# Side chain swaps in a minibinder against human eIF4A-III

The target is the helicase ATP-binding domain of human eukaryotic initiation factor 4A-III: IKQIIKGRDVIAQSQSGTGKTATFSISVLQCLDIQVRETQALILAPTRELAVQIQKGLLALGDYMNVQCHACIGGTNVGEDIRKLDYGQHVVAGTPGRVFDMIRRRSLRTRAIKMLVLDEADEMLNKGFKEQIYDVYRYLPPATQVVLISATLPHEILEMTNKFMTDPIRI

The starting minibinder has 64 residues: GEEELFEELMESLKPVLERLKKINGKNPEKIVEAVMKFGEREVPEFFKENREEKKERIRRFLRQ

Computed backbone of the complex, before any changes:
């Protein structure tokens, strides 16, 4: 498990497996100001199942820290997403389309976001999420730290890192 | 090794554990429970074996 350095953009080339989710989850929890009930970390994943797994992993520790973490996933009642986001969440994990929909509705406010995690980035592109990822990124504060985790680094992923990242650390 | 994995995880968690100590006061068993729950989800092959040993190692880490 490698520690994500605060303030540095990161490209992690890693096969699907244990350990990588733990690494970014710890970094996410560390960067939160719990007293600010606004979204401060946003995690994009290619599937509803992975987004829910990420949420549950964060809450294993986060429940003991009063962290609010919501999984914004497609194929479910959007009203639940709106209600959770209106309450205020410190972390949002989700699939790109539903996350962007919540941003457009102004239910997910992006002004306090400090960290964007792109988990299984190559798979998200394989599922056709490229435009939604770019759309989400455009709403984030300029100083947002970007962490990209991907098994492969095809040209489209490298293009994305060039656009989103400044001098990234590769691990 | 698996021993290196445990030590790396605990070192990475250290800042989070300090925040947990402030919130939960002097009840280390809640923190042990949280770390075990996290480990069992994130590194299940490791944390589901020798659970009592790992709980005791977490307790010792917290006493530092």
């Amino acid at each position: 498990i490698k520690q994500i350095i605060k303030g540095r953009d990161v490209i992690a080339q890693s096969q699907s497996g244990t350990g990588k989710t733990a690494t970014f989850s710890i970094s996410v929890l560390q960067c939160l100001d719990i007293q600010v009930r606004e979204t401060q970390a946003l995690i994009l994943a290619p599937t509803r199942e992975l987004a829910v797994q990420i949420q549950k992993g964060l809450l294993a520790l986060g429940d003991y820290m009063n962290v609010q973490c919501h999984a914004c996933i497609g194929g479910t009642n959007v009203g639940e997403d709106i209600r959770k986001l209106d309450y205020g969440q410190h972390v949002v994990a989700g699939t790109p389309g539903r996350v962007f929909d919540m941003i457009r509705r102004r239910s997910l406010r992006t002004r306090a976001i400090k960290m964007l995690v792109l988990d299984e980035a190559d798979e998200m592109l394989n599922k056709g999420f490229k435009e939604q990822i770019y759309d989400v990124y455009r709403y984030l504060p300029p100083a947002t730290q970007v962490v990209l985790i991907s098994a492969t680094l095809p040209h489209e992923i490298l293009e994305m890192t060039n656009k989103f990242m400044t001098d990234p650390i590769r691990i | 090794g698996e021993e290196e994995l445990f030590e790396e995880l605990m070192e990475s968690l250290k800042p989070v554990l300090e925040r947990l100590k402030k919130i939960n006061g002097k009840n280390p068993e809640k923190i042990v429970e949280a770390v075990m729950k996290f480990g069992e989800r994130e590194v299940p092959e490791f944390f589901k074996e020798n659970r009592e040993e790992k709980k005791e190692r977490i307790r010792r880490f917290l006493r530092q």

The site is mostly helical. One stretch of the target supplies T21, A22, S25, I26, L29 and Q30, and another supplies Q53, K56, G57, A60, L61, Y64 and M65. The binder meets them mainly with its first two helices. All structures and effects here come from computation and have not been verified by measurement.

## The surface around target A22 and I26

The short version for S12A with E42T: likely better binding than the starting sequence. In binder helix 2, T42 still rests against target T21 and A22, although the glutamate's hydrogen bond to the A22 backbone is gone. In helix 1, A12 only brushes target Q3 and I26. A small, uncharged residue at 42 may be cheaper to bury than a carboxylate, and alanine favors a helix, but neither swap is tested alone. Both enter the parent sequence, the best design so far, on which the next is built.

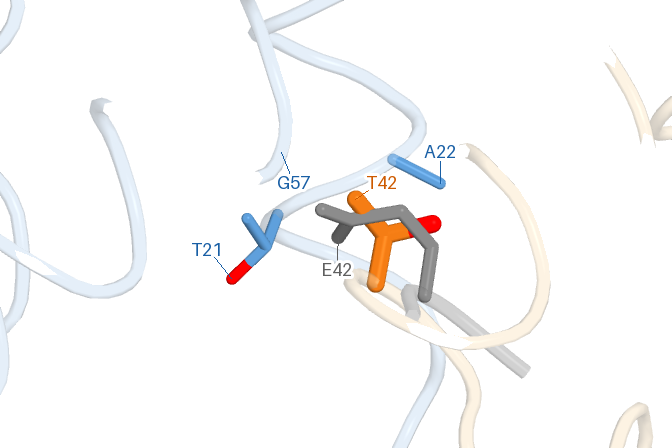
Binder E42T near target T21, A22 and G57, with the old side chain gray, the new one orange and target residues blue. These views use one predicted model apiece and draw its polar contacts as dashes; the text follows the consensus of the predictions, so the two can differ.

It would seem that V16I leaves predicted affinity slightly higher. The valine in helix 1 contacts target M65, while isoleucine reaches I26, L29 and Q30 as well. Its extra carbon probably fills spare room on this largely nonpolar patch. I16 is kept.

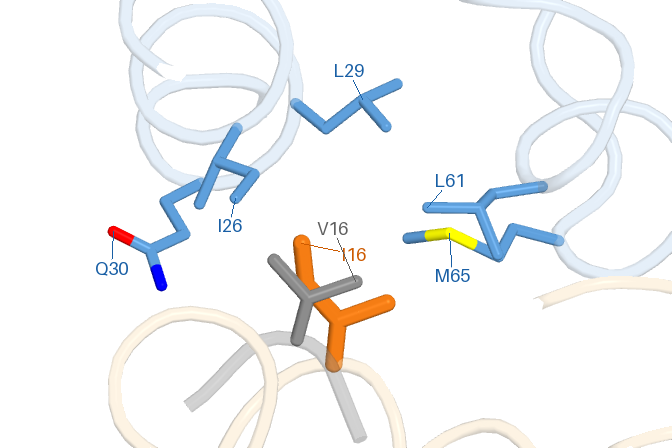
Binder V16I among target I26, L29, Q30, L61 and M65.

## The target helix from Q53 to Y64, and its neighbors

Taken as a set, N24G, A34R and R41E are predicted to bind slightly less tightly than the parent sequence. Binder R34 keeps alanine's contact with target Y64 and adds a salt bridge to D63 and a hydrogen bond to the A60 backbone. Binder E41 trades a hydrogen bond with target K56 for one with Q53, and G24 only grazes target Y64, as asparagine does. The contacts don't explain the dip, though glycine may destabilize helix 1. None of the swaps is kept.

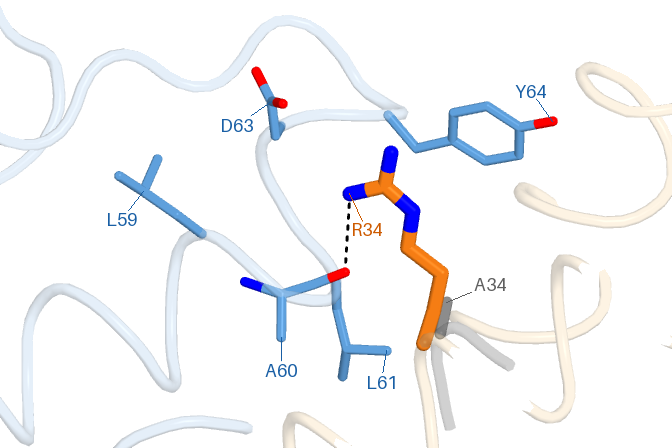
Binder A34R beside target A60, D63 and Y64.

Predicted binding verdict for N24H, R41I, V43M and E49K: improved. Binder H24 now lies against target Y64 and hydrogen bonds to its backbone. M43, in a binder loop, makes firm contact with target A22, which valine hardly reaches. Binder I41 loses arginine's hydrogen bond to target K56 but still covers K56 and G57, and position 49 has no lasting contact either way. A closer fit at both ends of the site is a plausible reason, with the credit undivided. All four join the parent sequence.

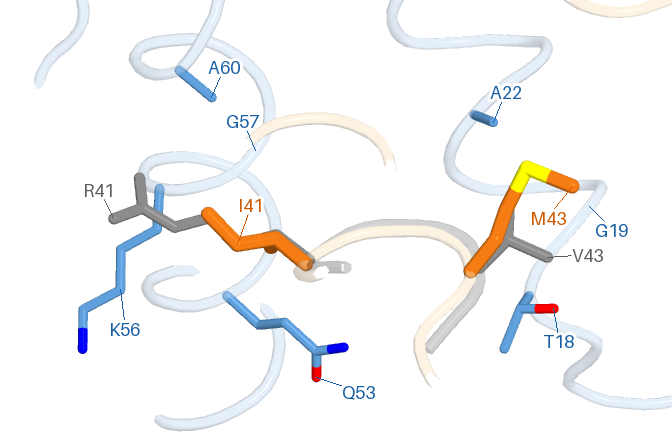
Binder R41I and V43M near target G19, A22, Q53, K56 and G57.

With L13W and F38K, modelled binding is greatly diminished. In the parent sequence, L13 touches target I26, and F38 nestles among target A22, S25, I26, G57 and L61. The variant cannot be placed reliably, so there are no new contacts to read. Lysine would bring a charge into a mostly nonpolar hollow, and tryptophan may be too bulky. Both are dropped.

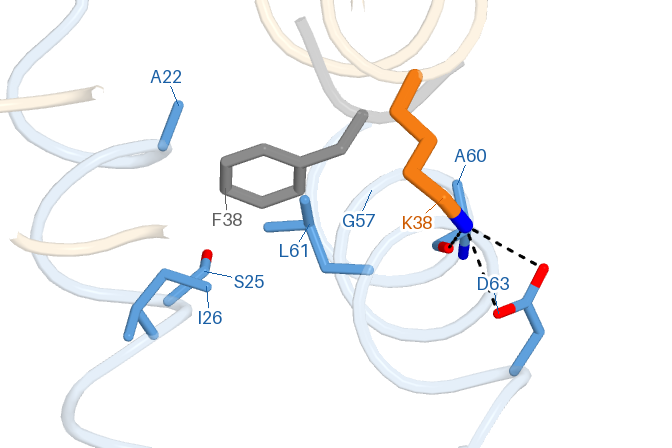
Binder F38K with target A22, S25, I26, G57 and L61.

## The rim of the interface

The short version for K30E with M43V: likely no real change in binding. Binder residue 30 leans on target Y64 with either charge. Valine at 43 retreats to a glancing touch on target A22, which suggests that methionine's reach is not essential, unless K30E compensates. The parent sequence keeps K30 and M43.

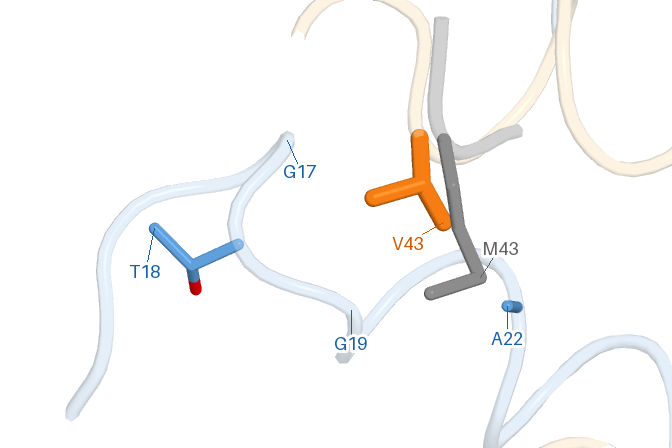
Binder M43V next to target G17, T18, G19 and A22.

It would seem that H24Y, E33D, K37E and R60E leave computed affinity about where it was. Binder Y24 stays against target Y64 without the hydrogen bond, and E37 meets target A60 just as lysine does. D33 loses a faint touch on target Y64, while binder position 60 has no stable contact before or after. These positions appear fairly tolerant in this combination, but nothing is carried forward.

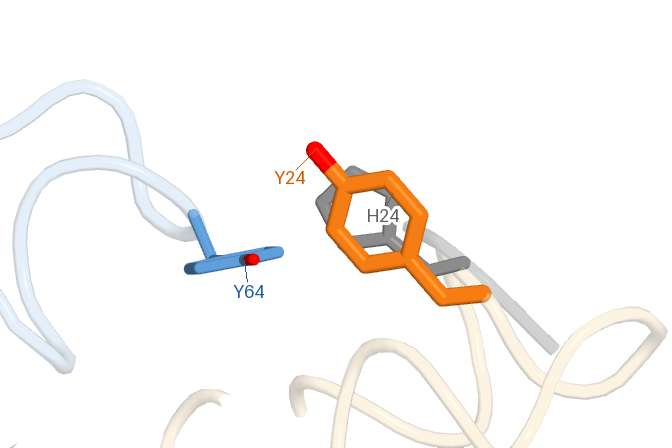
Binder H24Y against target Y64.

Taken together, L5E, K22A and R51Q are expected to bind slightly more tightly than the parent sequence. Binder positions 5 and 8 lose their packing against target I1, and binder positions 22 and 51 have no regular partner on the target in either form. The contacts don't account for the gain, though they suggest that L5 is dispensable. All three swaps are adopted.

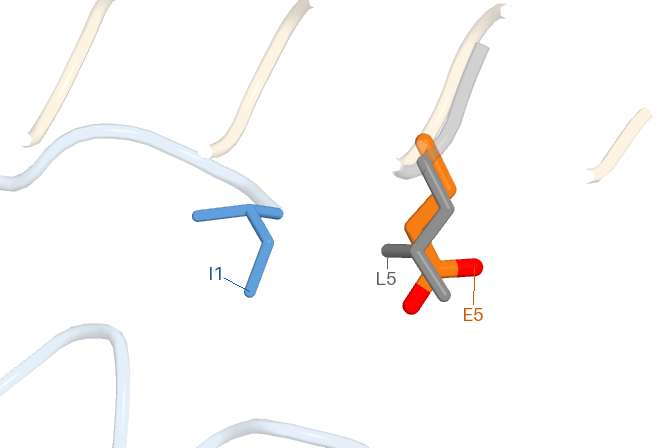
Binder L5E and target I1.

## The binder face spanning target A22 to M65

Predicted binding verdict for L20F, K30Y, K37F and T42R: much worse. In the parent sequence, L20 sits against target Y64 and M65, K30 against Y64, K37 against A60, and T42 against T21 and A22. The variant has no trustworthy placement on the target. Each swap adds bulk at an existing contact, so crowding is a reasonable guess, but no single one can be blamed. The set is discarded.

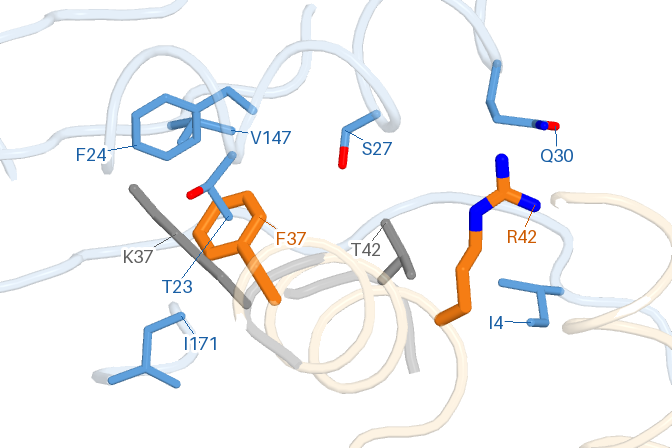
Binder K37F and T42R, with the old binder laid onto the new pose, near target T23, F24, S27 and Q30.

With L20M and H24F, computed binding is diminished. Binder M20 holds on to target Y64 but loses M65, and binder I16 loses M65 too. F24 still touches target Y64, but its ring cannot make histidine's hydrogen bond. Either the poorer coverage of M65 or the missing bond could be responsible. The parent sequence stands.

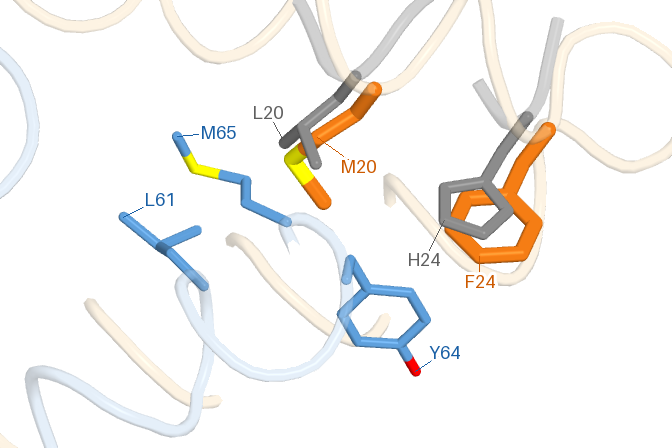
Binder L20M and H24F beside target L61, Y64 and M65.

The short version for F38Y: predicted binding is far worse. Tyrosine occupies much the same hollow, touching target A60 in place of G57. Elsewhere, binder I16 loses target I26, and binder H24 and K30 lose their packing against target Y64. New hydrogen bonds from binder A12 and R19 do not make up the difference. The only chemical change is a hydroxyl, which probably lacks room or a polar partner and so shifts the binder. F38 stays.

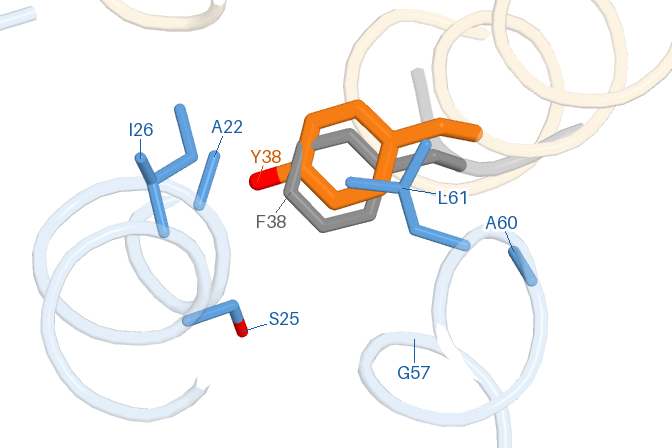
Binder F38Y among target A22, S25, I26, G57, A60 and L61.

It would seem that H24F alone leaves predicted affinity roughly unchanged. The ring still meets target Y64, and losing the hydrogen bond appears to cost little. That points to L20M, alone or in combination, as the trouble in the earlier pair, perhaps because branched leucine fits against target M65 better than flexible methionine does. The parent sequence retains H24.

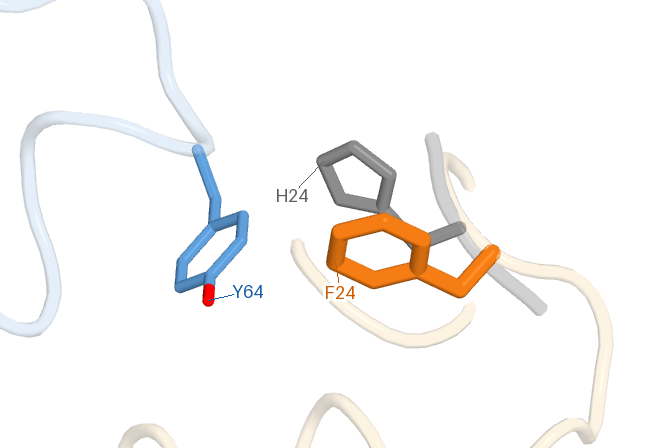
Binder H24F against target Y64.

Taken as a group, L13E, R19L and I41T are predicted to bind far less tightly than the parent sequence. No dependable pose emerges, so only the old contacts offer clues. Binder L13 covers target I26, R19 skims target L29, L32 and M65, and I41 lies over target K56 and G57. A charge beside nonpolar I26 is a natural suspect, although threonine at 41 would also offer less nonpolar surface. These swaps are left behind.

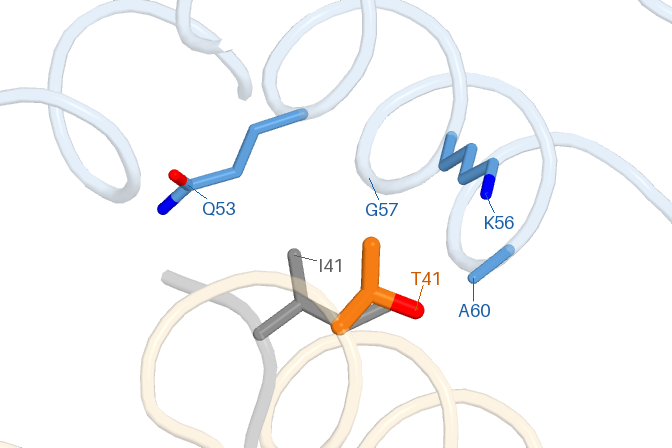
Binder I41T with target Q53, K56, G57 and A60.

Modelled binding verdict for H24Y, K37E and Q51E: worsened. Binder Y24 keeps target Y64 without the hydrogen bond, E37 keeps target A60, and binder L20 loses target M65. Position 51 makes no persistent contact. H24Y and K37E also appear in the earlier neutral design, so Q51E or the added negative charge on an already more acidic parent sequence may matter. The contacts don't settle it, and the swaps are not kept.

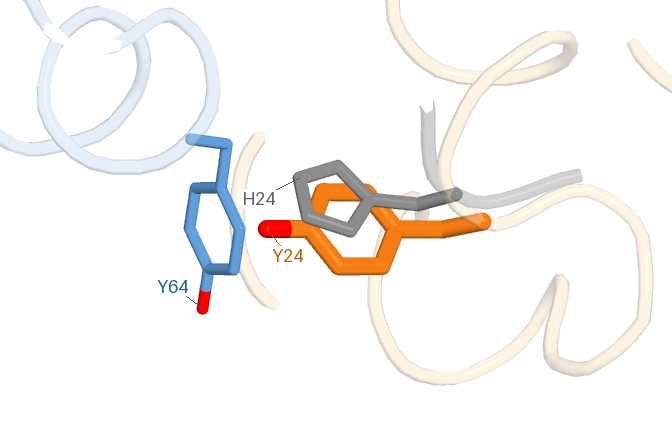
Binder H24Y beside target Y64.

## The interface as a whole

The best design carries L5E, S12A, V16I, K22A, N24H, R41I, E42T, V43M, E49K and R51Q, and is predicted to bind far better than the start.

Its sequence is: GEEEEFEELMEALKPILERLKAIHGKNPEKIVEAVMKFGEITMPEFFKKNQEEKKERIRRFLRQ

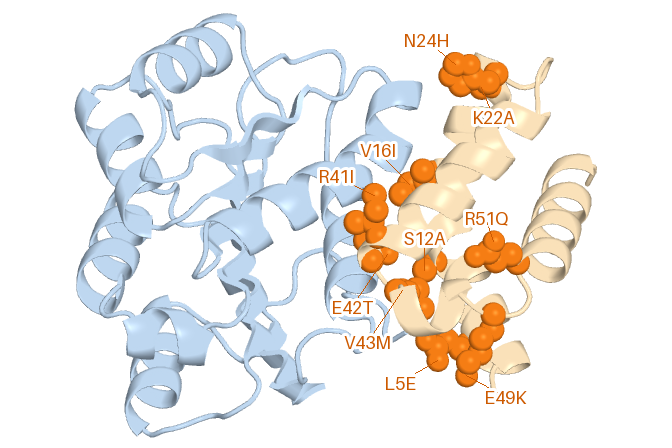
The final complex, with the target pale blue, the binder pale orange and side chains that differ from the start as orange spheres.

The predictions favor a closely fitted, largely nonpolar binder face. The clearest preference is for phenylalanine at 38, in the hollow lined by target A22, S25, I26, G57 and L61. Along helix 1, they slightly favor isoleucine over valine at 16, facing target I26, L29 and M65. Leucine looks worth keeping at 13, against target I26, and at 20, against target Y64 and M65, although neither position is changed alone.

Around that core, the favored designs have a ring at 24 against target Y64, where histidine and phenylalanine do about equally well. They also have uncharged I41 over target K56 and G57, and compact T42 by target T21 and A22, both supported only by grouped swaps. Binder positions 5, 30 and 43 appear more forgiving.

The predictions argue against a hydroxyl on the ring at 38 and, less directly, against charge at 13 or 38, methionine at 20, and enlarging several contact residues at once. Extra hydrogen bonds or a salt bridge do not reliably improve predicted binding here, so preserve the nonpolar fit first.